The target is a NUDIX domain-containing protein from an unclassified Mycoplasma, and the starting design is an 83-residue minibinder. All structures and binding effects here are inferred by computation rather than observed.

Target sequence: MREYSAGAIIFKKFKKQTKVLLVKQINNVWVFPKGHLEAGETPLEAAYREILEETSLSNVSIDKKHFWETHYNLFNGNHKSVRFYLARTNTTEIPKKQNAELQKLGWFPIKRAMNILTNNETKQFLKEAFKKYNNINKA

Starting design: DDDDYEEEDDEEEKKKKKKKSSSSSSKERMASKMYQLIKALAADGGISKATIEALYKIARKRFGLTEDEFLKLYKLAKKEERR

The two are predicted to dock like this:
């Protein structure tokens, strides 16, 4: 059986610097917002829906052509895939946790996000996404 | 250490009692959020039936929208993206 999750690495420009949205799960791990695909959803559709569901953000631009995936086998024999799209927003919405499975969420400067994230692959995705974000966002 | 971020609105915990007119305004804000999401999805190539159903569940259970209200938002978002 295959499990699929999708989410996004979401950047927002603040006055002094660009920040990324992270969520803190009940297990005390900071990750990008993500969640399971519903049957029949595409990864892109799930990413938009999960961002709304987990963070209450509705005005997010997802770049469907740029994403990072991780793949691994679960102990129960299932395969797990997680896709994170590059995304950005200039919304004035305040992100709010939307379920009891999250402790908190917030916008973090990239340098702090690199320290808070503990998984090396997740850190690599952040670095690559931020580099891509900056290239797209040139004047 | 990491427990003083999104504070600053320290009376929104009064959750329910006196927000009847506020709930009407809140419903409009939630409808706007749903509209923006549907619009973004439609612009990216359309919305599968499965995703429409998932969004409707969110609209009903979390945003307080009726089925008719959701369908109007969906049709409006699709019409706007056809331009």
């Amino acid at each position: 059986m295959r499990e699929y999750s999708a989410g996004a690495i979401i950047f927002k420009k603040f006055k002094k610097q660009t920040k990324v949205l992270l969520v803190k799960q009940i297990n005390n791990v900071w990750v990008f917002p993500k969640g399971h695909l519903e049957a029949g959803e595409t990864p892109l559709e799930a990413a938009y829906r999960e961002i709304l569901e987990e963070t209450s953000l509705s005005n997010v631009s997802i770049d469907k052509k740029h994403f990072w995936e991780t793949h691994y086998n679960l102990f129960n024999g299932n395969h797990k895939s997680v896709r994170f799209y590059l995304a950005r927003t200039n919304t004035t919405e305040i992100p709010k946790k939307q379920n009891a499975e999250l402790q908190k969420l917030g916008w973090f400067p990239i340098k702090r996000a690199m320290n808070i994230l503990t998984n090396n692959e997740t850190k690599q995705f952040l670095k690559e996404a931020f580099k891509k974000y900056n290239n797209i966002n040139k004047a | 250490d990491d427990d003083d971020y999104e504070e600053e609105d320290d009376e929104e915990e009064k959750k329910k009692k006196k927000k009847k007119s506020s709930s009407s305004s809140s419903k409009e804000r939630m409808a706007s959020k749903m509209y923006q999401l549907i619009k973004a999805l439609a612009a990216d190539g359309g919305i599968s039936k499965a995703t429409i159903e998932a969004l409707y569940k969110i609209a009903r259970k979390r945003f307080g929208l009726t089925e008719d209200e959701f369908l109007k938002l969906y049709k409006l978002a699709k019409k706007e993206e056809r331009r």

The binder's second and third helices lie against the target helix bearing Leu44, Glu45, Tyr48, Arg49, Leu52 and Glu53, and reach the neighbouring loop at Ser56 and Ser58. Each trial makes replacements in the binder and is compared with the baseline, the best design up to that point.

Q: Asp44, in the second helix, touches target Leu44 and hydrogen-bonds to Tyr48. Would Asp44Tyr be predicted to hold the target more firmly?

A: No, about as firmly. The pose shifts, and the ring meets target Leu44, Tyr48 and Lys64, hydrogen-bonding to the backbone of Ile62. The added packing may only offset the lost bond to Tyr48.

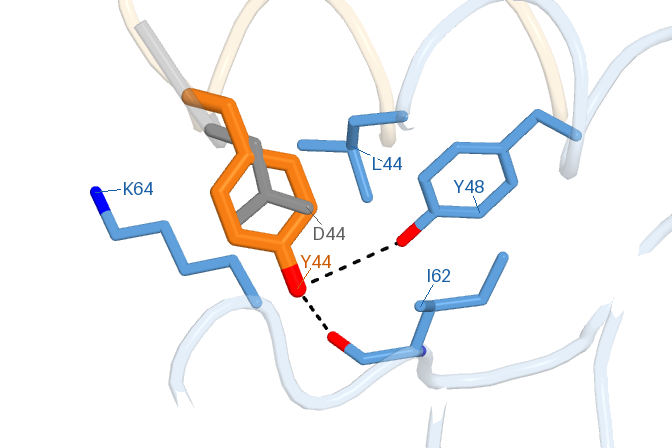
Asp44Tyr beside target Leu44, Tyr48, Ile62 and Lys64, with the old side chain gray, the new one orange and target residues blue. Dashes in these pictures mark polar contacts in a single prediction; the text follows the consensus of the predictions, so the two can differ.

Q: Gly46, in the loop after that helix, grazes target Glu45. Does Gly46Tyr improve predicted binding?

A: No, it worsens it, and the binder cannot be placed reliably. The turn may need glycine's flexibility or lack room for a ring.

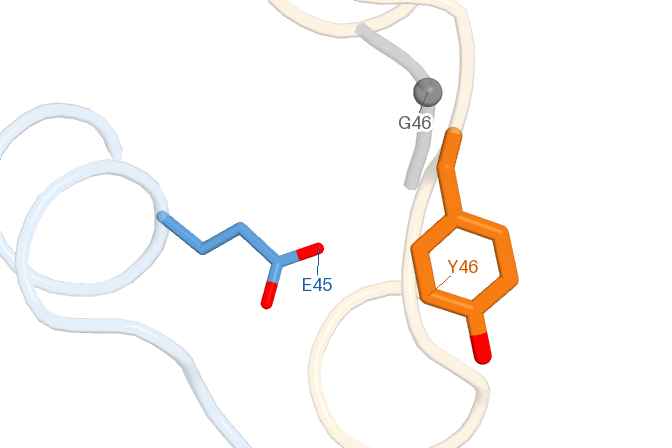
Gly46Tyr near target Glu45.

Q: Gln36, in the second helix, brushes target Ser58 and Asn59. Can Gln36Asn be made without losing predicted binding?

A: Yes, binding should improve. The pose adjusts, and Asn36 rests against target Ser58 and hydrogen-bonds to it. The shorter side chain probably puts its amide at a better distance. This becomes the baseline.

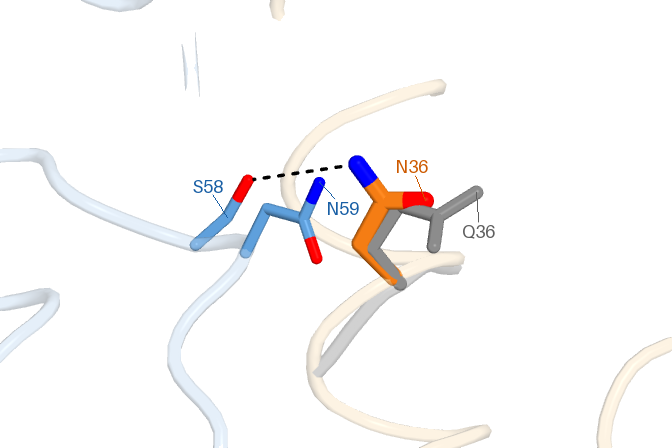
Gln36Asn beside target Ser58 and Asn59.

Q: Ile58, in the third helix, lies against target Arg49 and Glu53. What is the predicted consequence of Ile58Asn?

A: Greatly reduced binding, with no dependable pose. Although these partners are charged, their side chains have hydrocarbon stems, which isoleucine presumably covers better than a small polar amide.

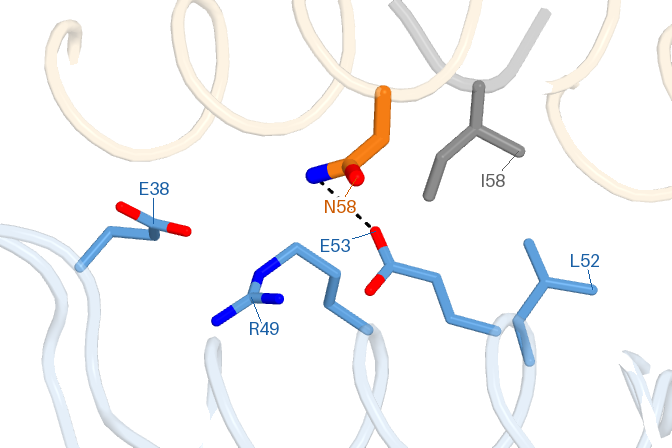
Ile58Asn among target Glu38, Arg49, Leu52 and Glu53.

Q: Asn36 touches and hydrogen-bonds to target Ser58. Is predicted binding worse or better with Asn36Tyr?

A: Far worse, and the placement becomes uncertain. With asparagine ahead of both glutamine and tyrosine, this spot seems to suit a short polar side chain.

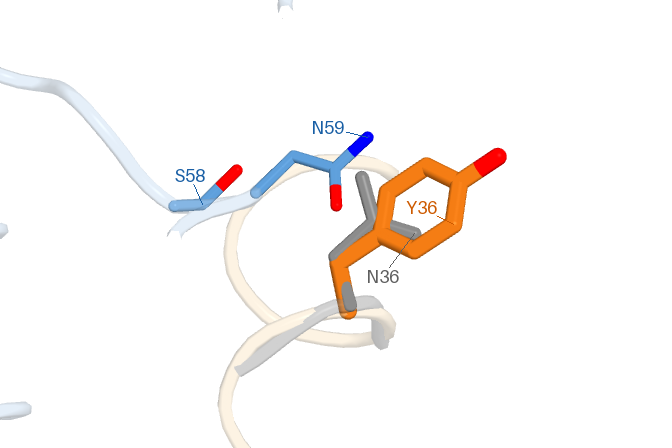
Asn36Tyr beside target Ser58 and Asn59.

Q: Leu37, in the second helix, contacts target Tyr48 and Leu52. Any predicted penalty from Leu37Val?

A: None; it brings a large gain. In a shifted pose, Val37 keeps target Leu52 and exchanges Tyr48 for Ser58. The smaller hydrophobic group may let the helix settle more snugly by the target's loop. This is the new baseline.

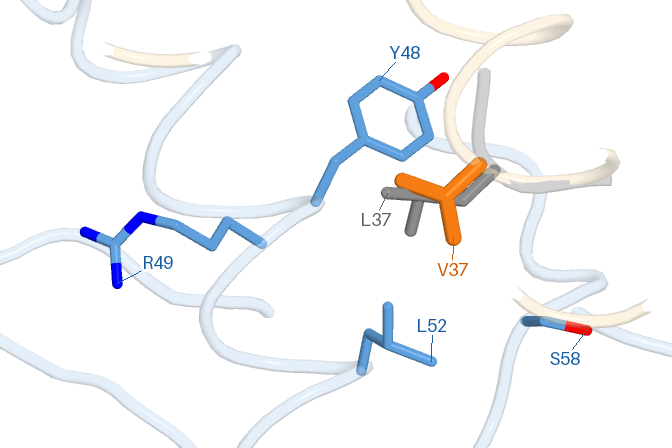
Leu37Val among target Tyr48, Arg49, Leu52 and Ser58.

Q: Tyr5, in the N-terminal tail, has no stable partner. Lys33, in the second helix, hydrogen-bonds to the backbone of target Ser56, touches Ser58 and forms a salt bridge with Glu93. Would Tyr5Phe + Lys33Pro be expected to grip more firmly?

A: No, less firmly. Phe5 meets target Leu105 and binder Arg62 reaches target Gln98, but Pro33 only skims target Leu52, Ser58 and Glu93. Losing lysine's polar bonds and straining the helix with proline are plausible causes, though the replacements are not separated.

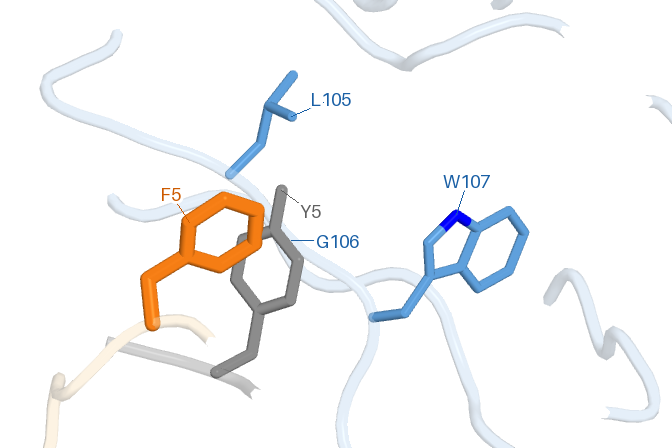
Tyr5Phe near target Leu105, Gly106 and Trp107, with the old binder laid onto the new pose.

Q: Asp2, in the tail, has no lasting contact, while Lys33 engages target Ser56, Ser58 and Glu93. Does Asp2Tyr + Lys33Glu help predicted binding?

A: No, it makes it much worse, leaving no trustworthy pose. Glu33 would put a negative charge near target Glu93 and probably repel it, although Tyr2 could also contribute.

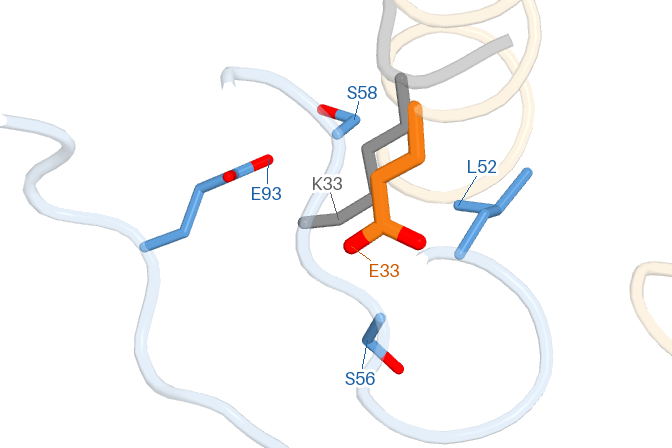
Lys33Glu near target Leu52, Ser56, Ser58 and Glu93.

Q: Lys16, in the first helix, makes no consistent target contact. Can Lys16Met be made without a predicted loss?

A: Yes, binding should hold steady. Met16 also finds no partner. Binder Tyr5, Glu8 and Asp9 pick up target Lys19, Lys16 and Phe14 respectively, without evident benefit, so the baseline stays.

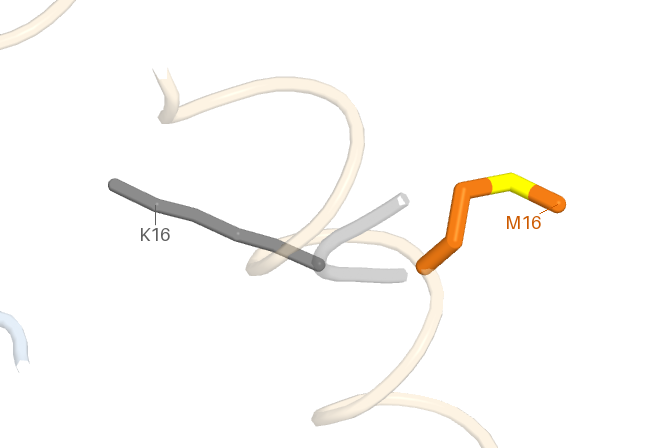
Lys16Met, with the old binder laid onto the new pose and no target residue close enough to draw.

Q: In the tail, Tyr5 has no steady partner and Glu6 grazes target Lys19. What is the predicted effect of Tyr5Phe + Glu6Asp?

A: Essentially unaltered binding. Phe5 brushes target Gly106 and Phe108, and Asp6 has no stable contact. Since Phe5 is tolerated here, Lys33Pro looks the likelier cause of the earlier loss.

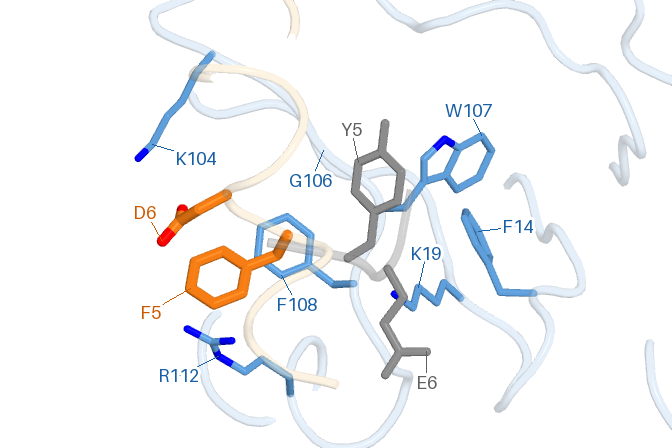
Tyr5Phe + Glu6Asp near target Phe14, Lys19, Trp107 and Phe108.

Q: Asp44 contacts target Leu44 and hydrogen-bonds to Tyr48. Arg62, in the third helix, hydrogen-bonds to target Gln98 and the backbone of Glu53, and forms a salt bridge with Glu53. Is predicted binding worse or better with Asp44His + Arg62Gln?

A: Better. His44 lies against target Leu44, Tyr48 and Lys64 and, unlike Tyr44, keeps the hydrogen bond to Tyr48. Gln62 gives up the salt bridge but rests on target Glu53 and still hydrogen-bonds to both partners. Elsewhere, binder Asp3 pairs with target Arg112 and binder Asp9 meets target Phe14, while binder Thr51 loses its packing against target Glu41.

Combining a ring with the retained bond may explain the gain, but neither replacement is tested alone. Both enter the baseline.

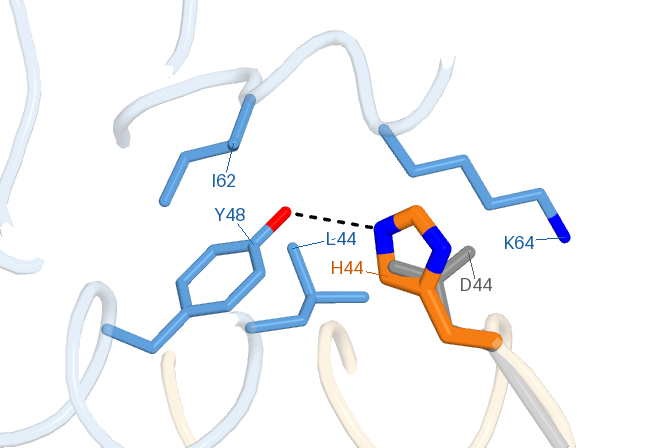
Asp44His beside target Leu44, Tyr48, Ile62 and Lys64.

Q: In this baseline, Tyr5 leans on target Lys104. Any predicted penalty from Tyr5Val?

A: None to speak of, and no bonus. Val5 has no stable partner, and binder Asp3 loses its salt bridge, suggesting that these tail contacts add little.

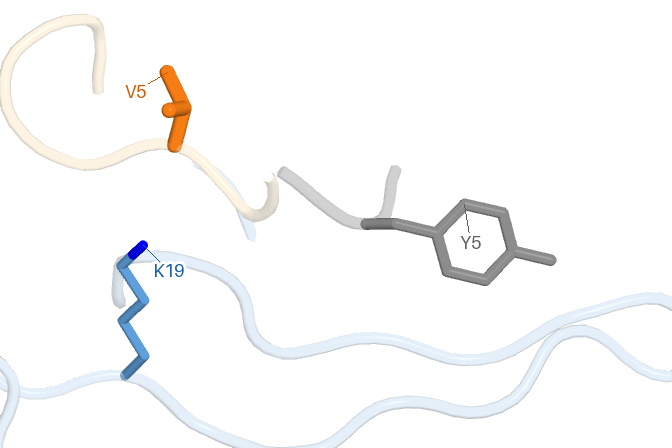
Tyr5Val near target Lys19, with the old binder laid onto the new pose.

Q: Asp3, in the tail, forms a salt bridge with target Arg112. Would Asp3Asn be predicted to hold on more firmly?

A: No, about as before. Neutral Asn3 loses that pairing, and binder Asp9 leaves target Phe14. A salt bridge on a presumably mobile, water-exposed tail may be worth little.

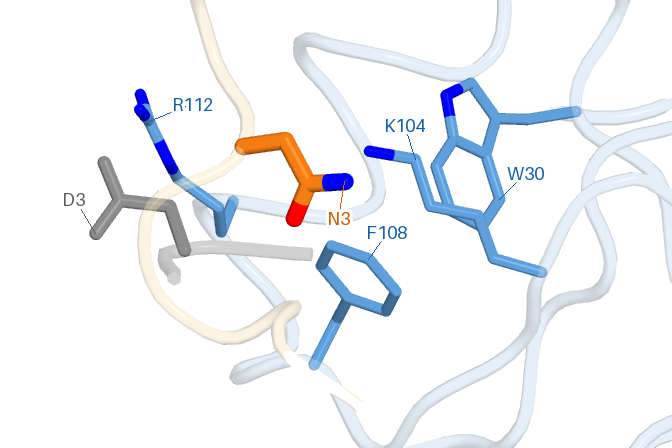
Asp3Asn near target Trp30, Lys104, Phe108 and Arg112.

Q: Ala54, in the third helix, lightly touches target Glu38, Glu41 and Arg49. Does Ala54Leu make the modelled binder stick better?

A: No, binding stays roughly level. Leu54 makes fuller contact with those residues, but the pose shifts and binder Asp3, Tyr5 and Asp9 lose their partners. There seems to be room for leucine at this charged patch, with no net reward.

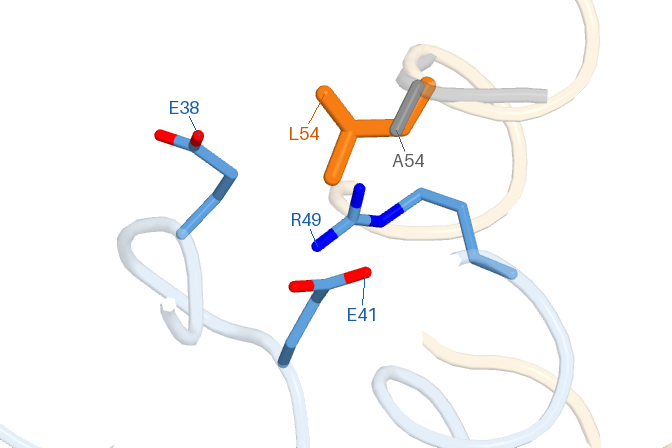
Ala54Leu beside target Glu38, Glu41 and Arg49.

Q: Asp4, in the tail, skims target Phe108 and Arg112. Can Asp4Thr be made without losing predicted binding?

A: Yes, it should stay about the same. Thr4 has no lasting contact, and binder Asp3, Tyr5 and Asp9 again let go, consistent with a loosely held tail.

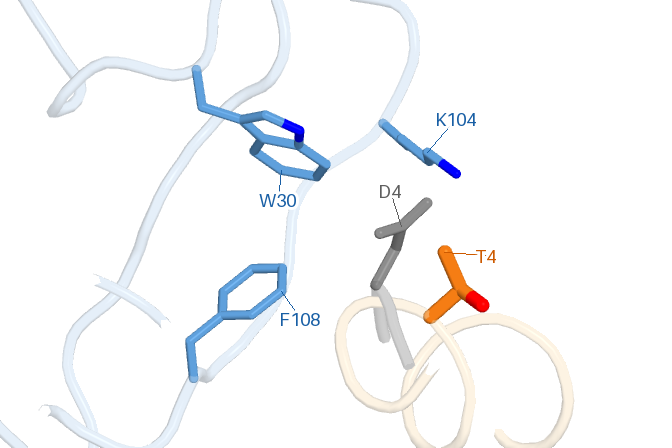
Asp4Thr near target Trp30, Lys104 and Phe108.

Q: The binder's Lys19, in the first helix, has no stable target contact. What is the predicted consequence of Lys19Arg?

A: Little change in binding. Arg19 keeps the charge and stays off the target. The same N-terminal contacts vanish after even this distant replacement, suggesting that they are fleeting.

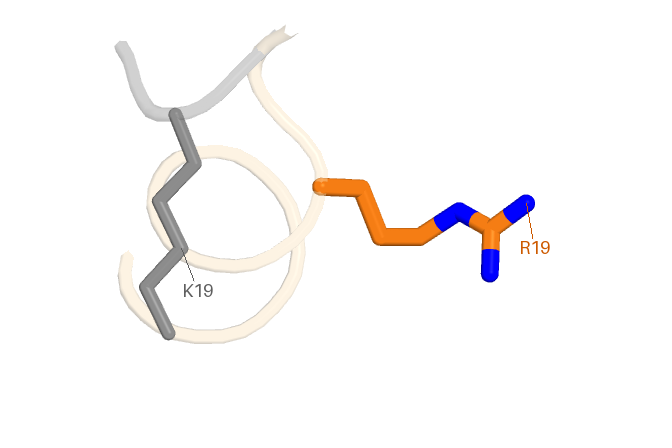
Lys19Arg, with the old binder laid onto the new pose and no target residue near enough to draw.

The best design overall carries Gln36Asn + Leu37Val + Asp44His + Arg62Gln. It is predicted to bind far better than the start, and its interface is modelled with confidence.

Final design: DDDDYEEEDDEEEKKKKKKKSSSSSSKERMASKMYNVIKALAAHGGISKATIEALYKIARKQFGLTEDEFLKLYKLAKKEERR

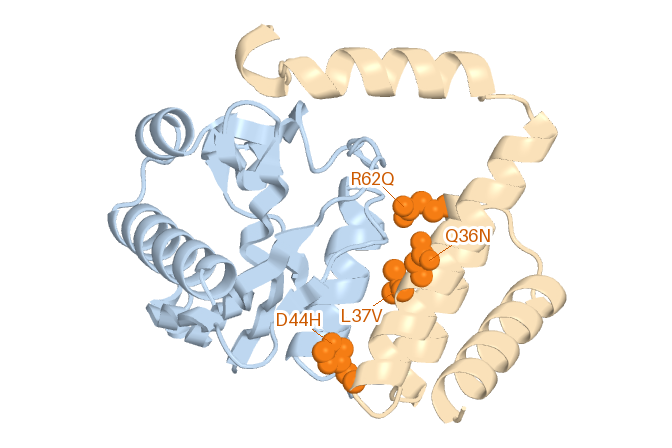
The whole final complex, with the target pale blue, the binder pale orange and side chains that differ from the start as orange spheres.

For this target, the predictions favor a close fit by the binder's second and third helices. Beside target Ser58 and Leu52, they favor short, polar Asn36 and compact, hydrophobic Val37. Lys33 appears to suit target Ser56 and Glu93, and hydrophobic Ile58 the stems of target Arg49 and Glu53. His44 at target Tyr48 and Gln62 at target Glu53, both able to pack and hydrogen-bond, are favored as a pair. Binder Ala40 and Leu41 against target Tyr48, and binder Ser48 and Thr51 bonded to target Glu45, persist but are untested.

The predictions argue against tyrosine at binder positions 36 and 46, asparagine at 58, and probably proline or a negative charge at 33. They show little to gain from enlarging Ala54 or adjusting the binder's tail and first helix.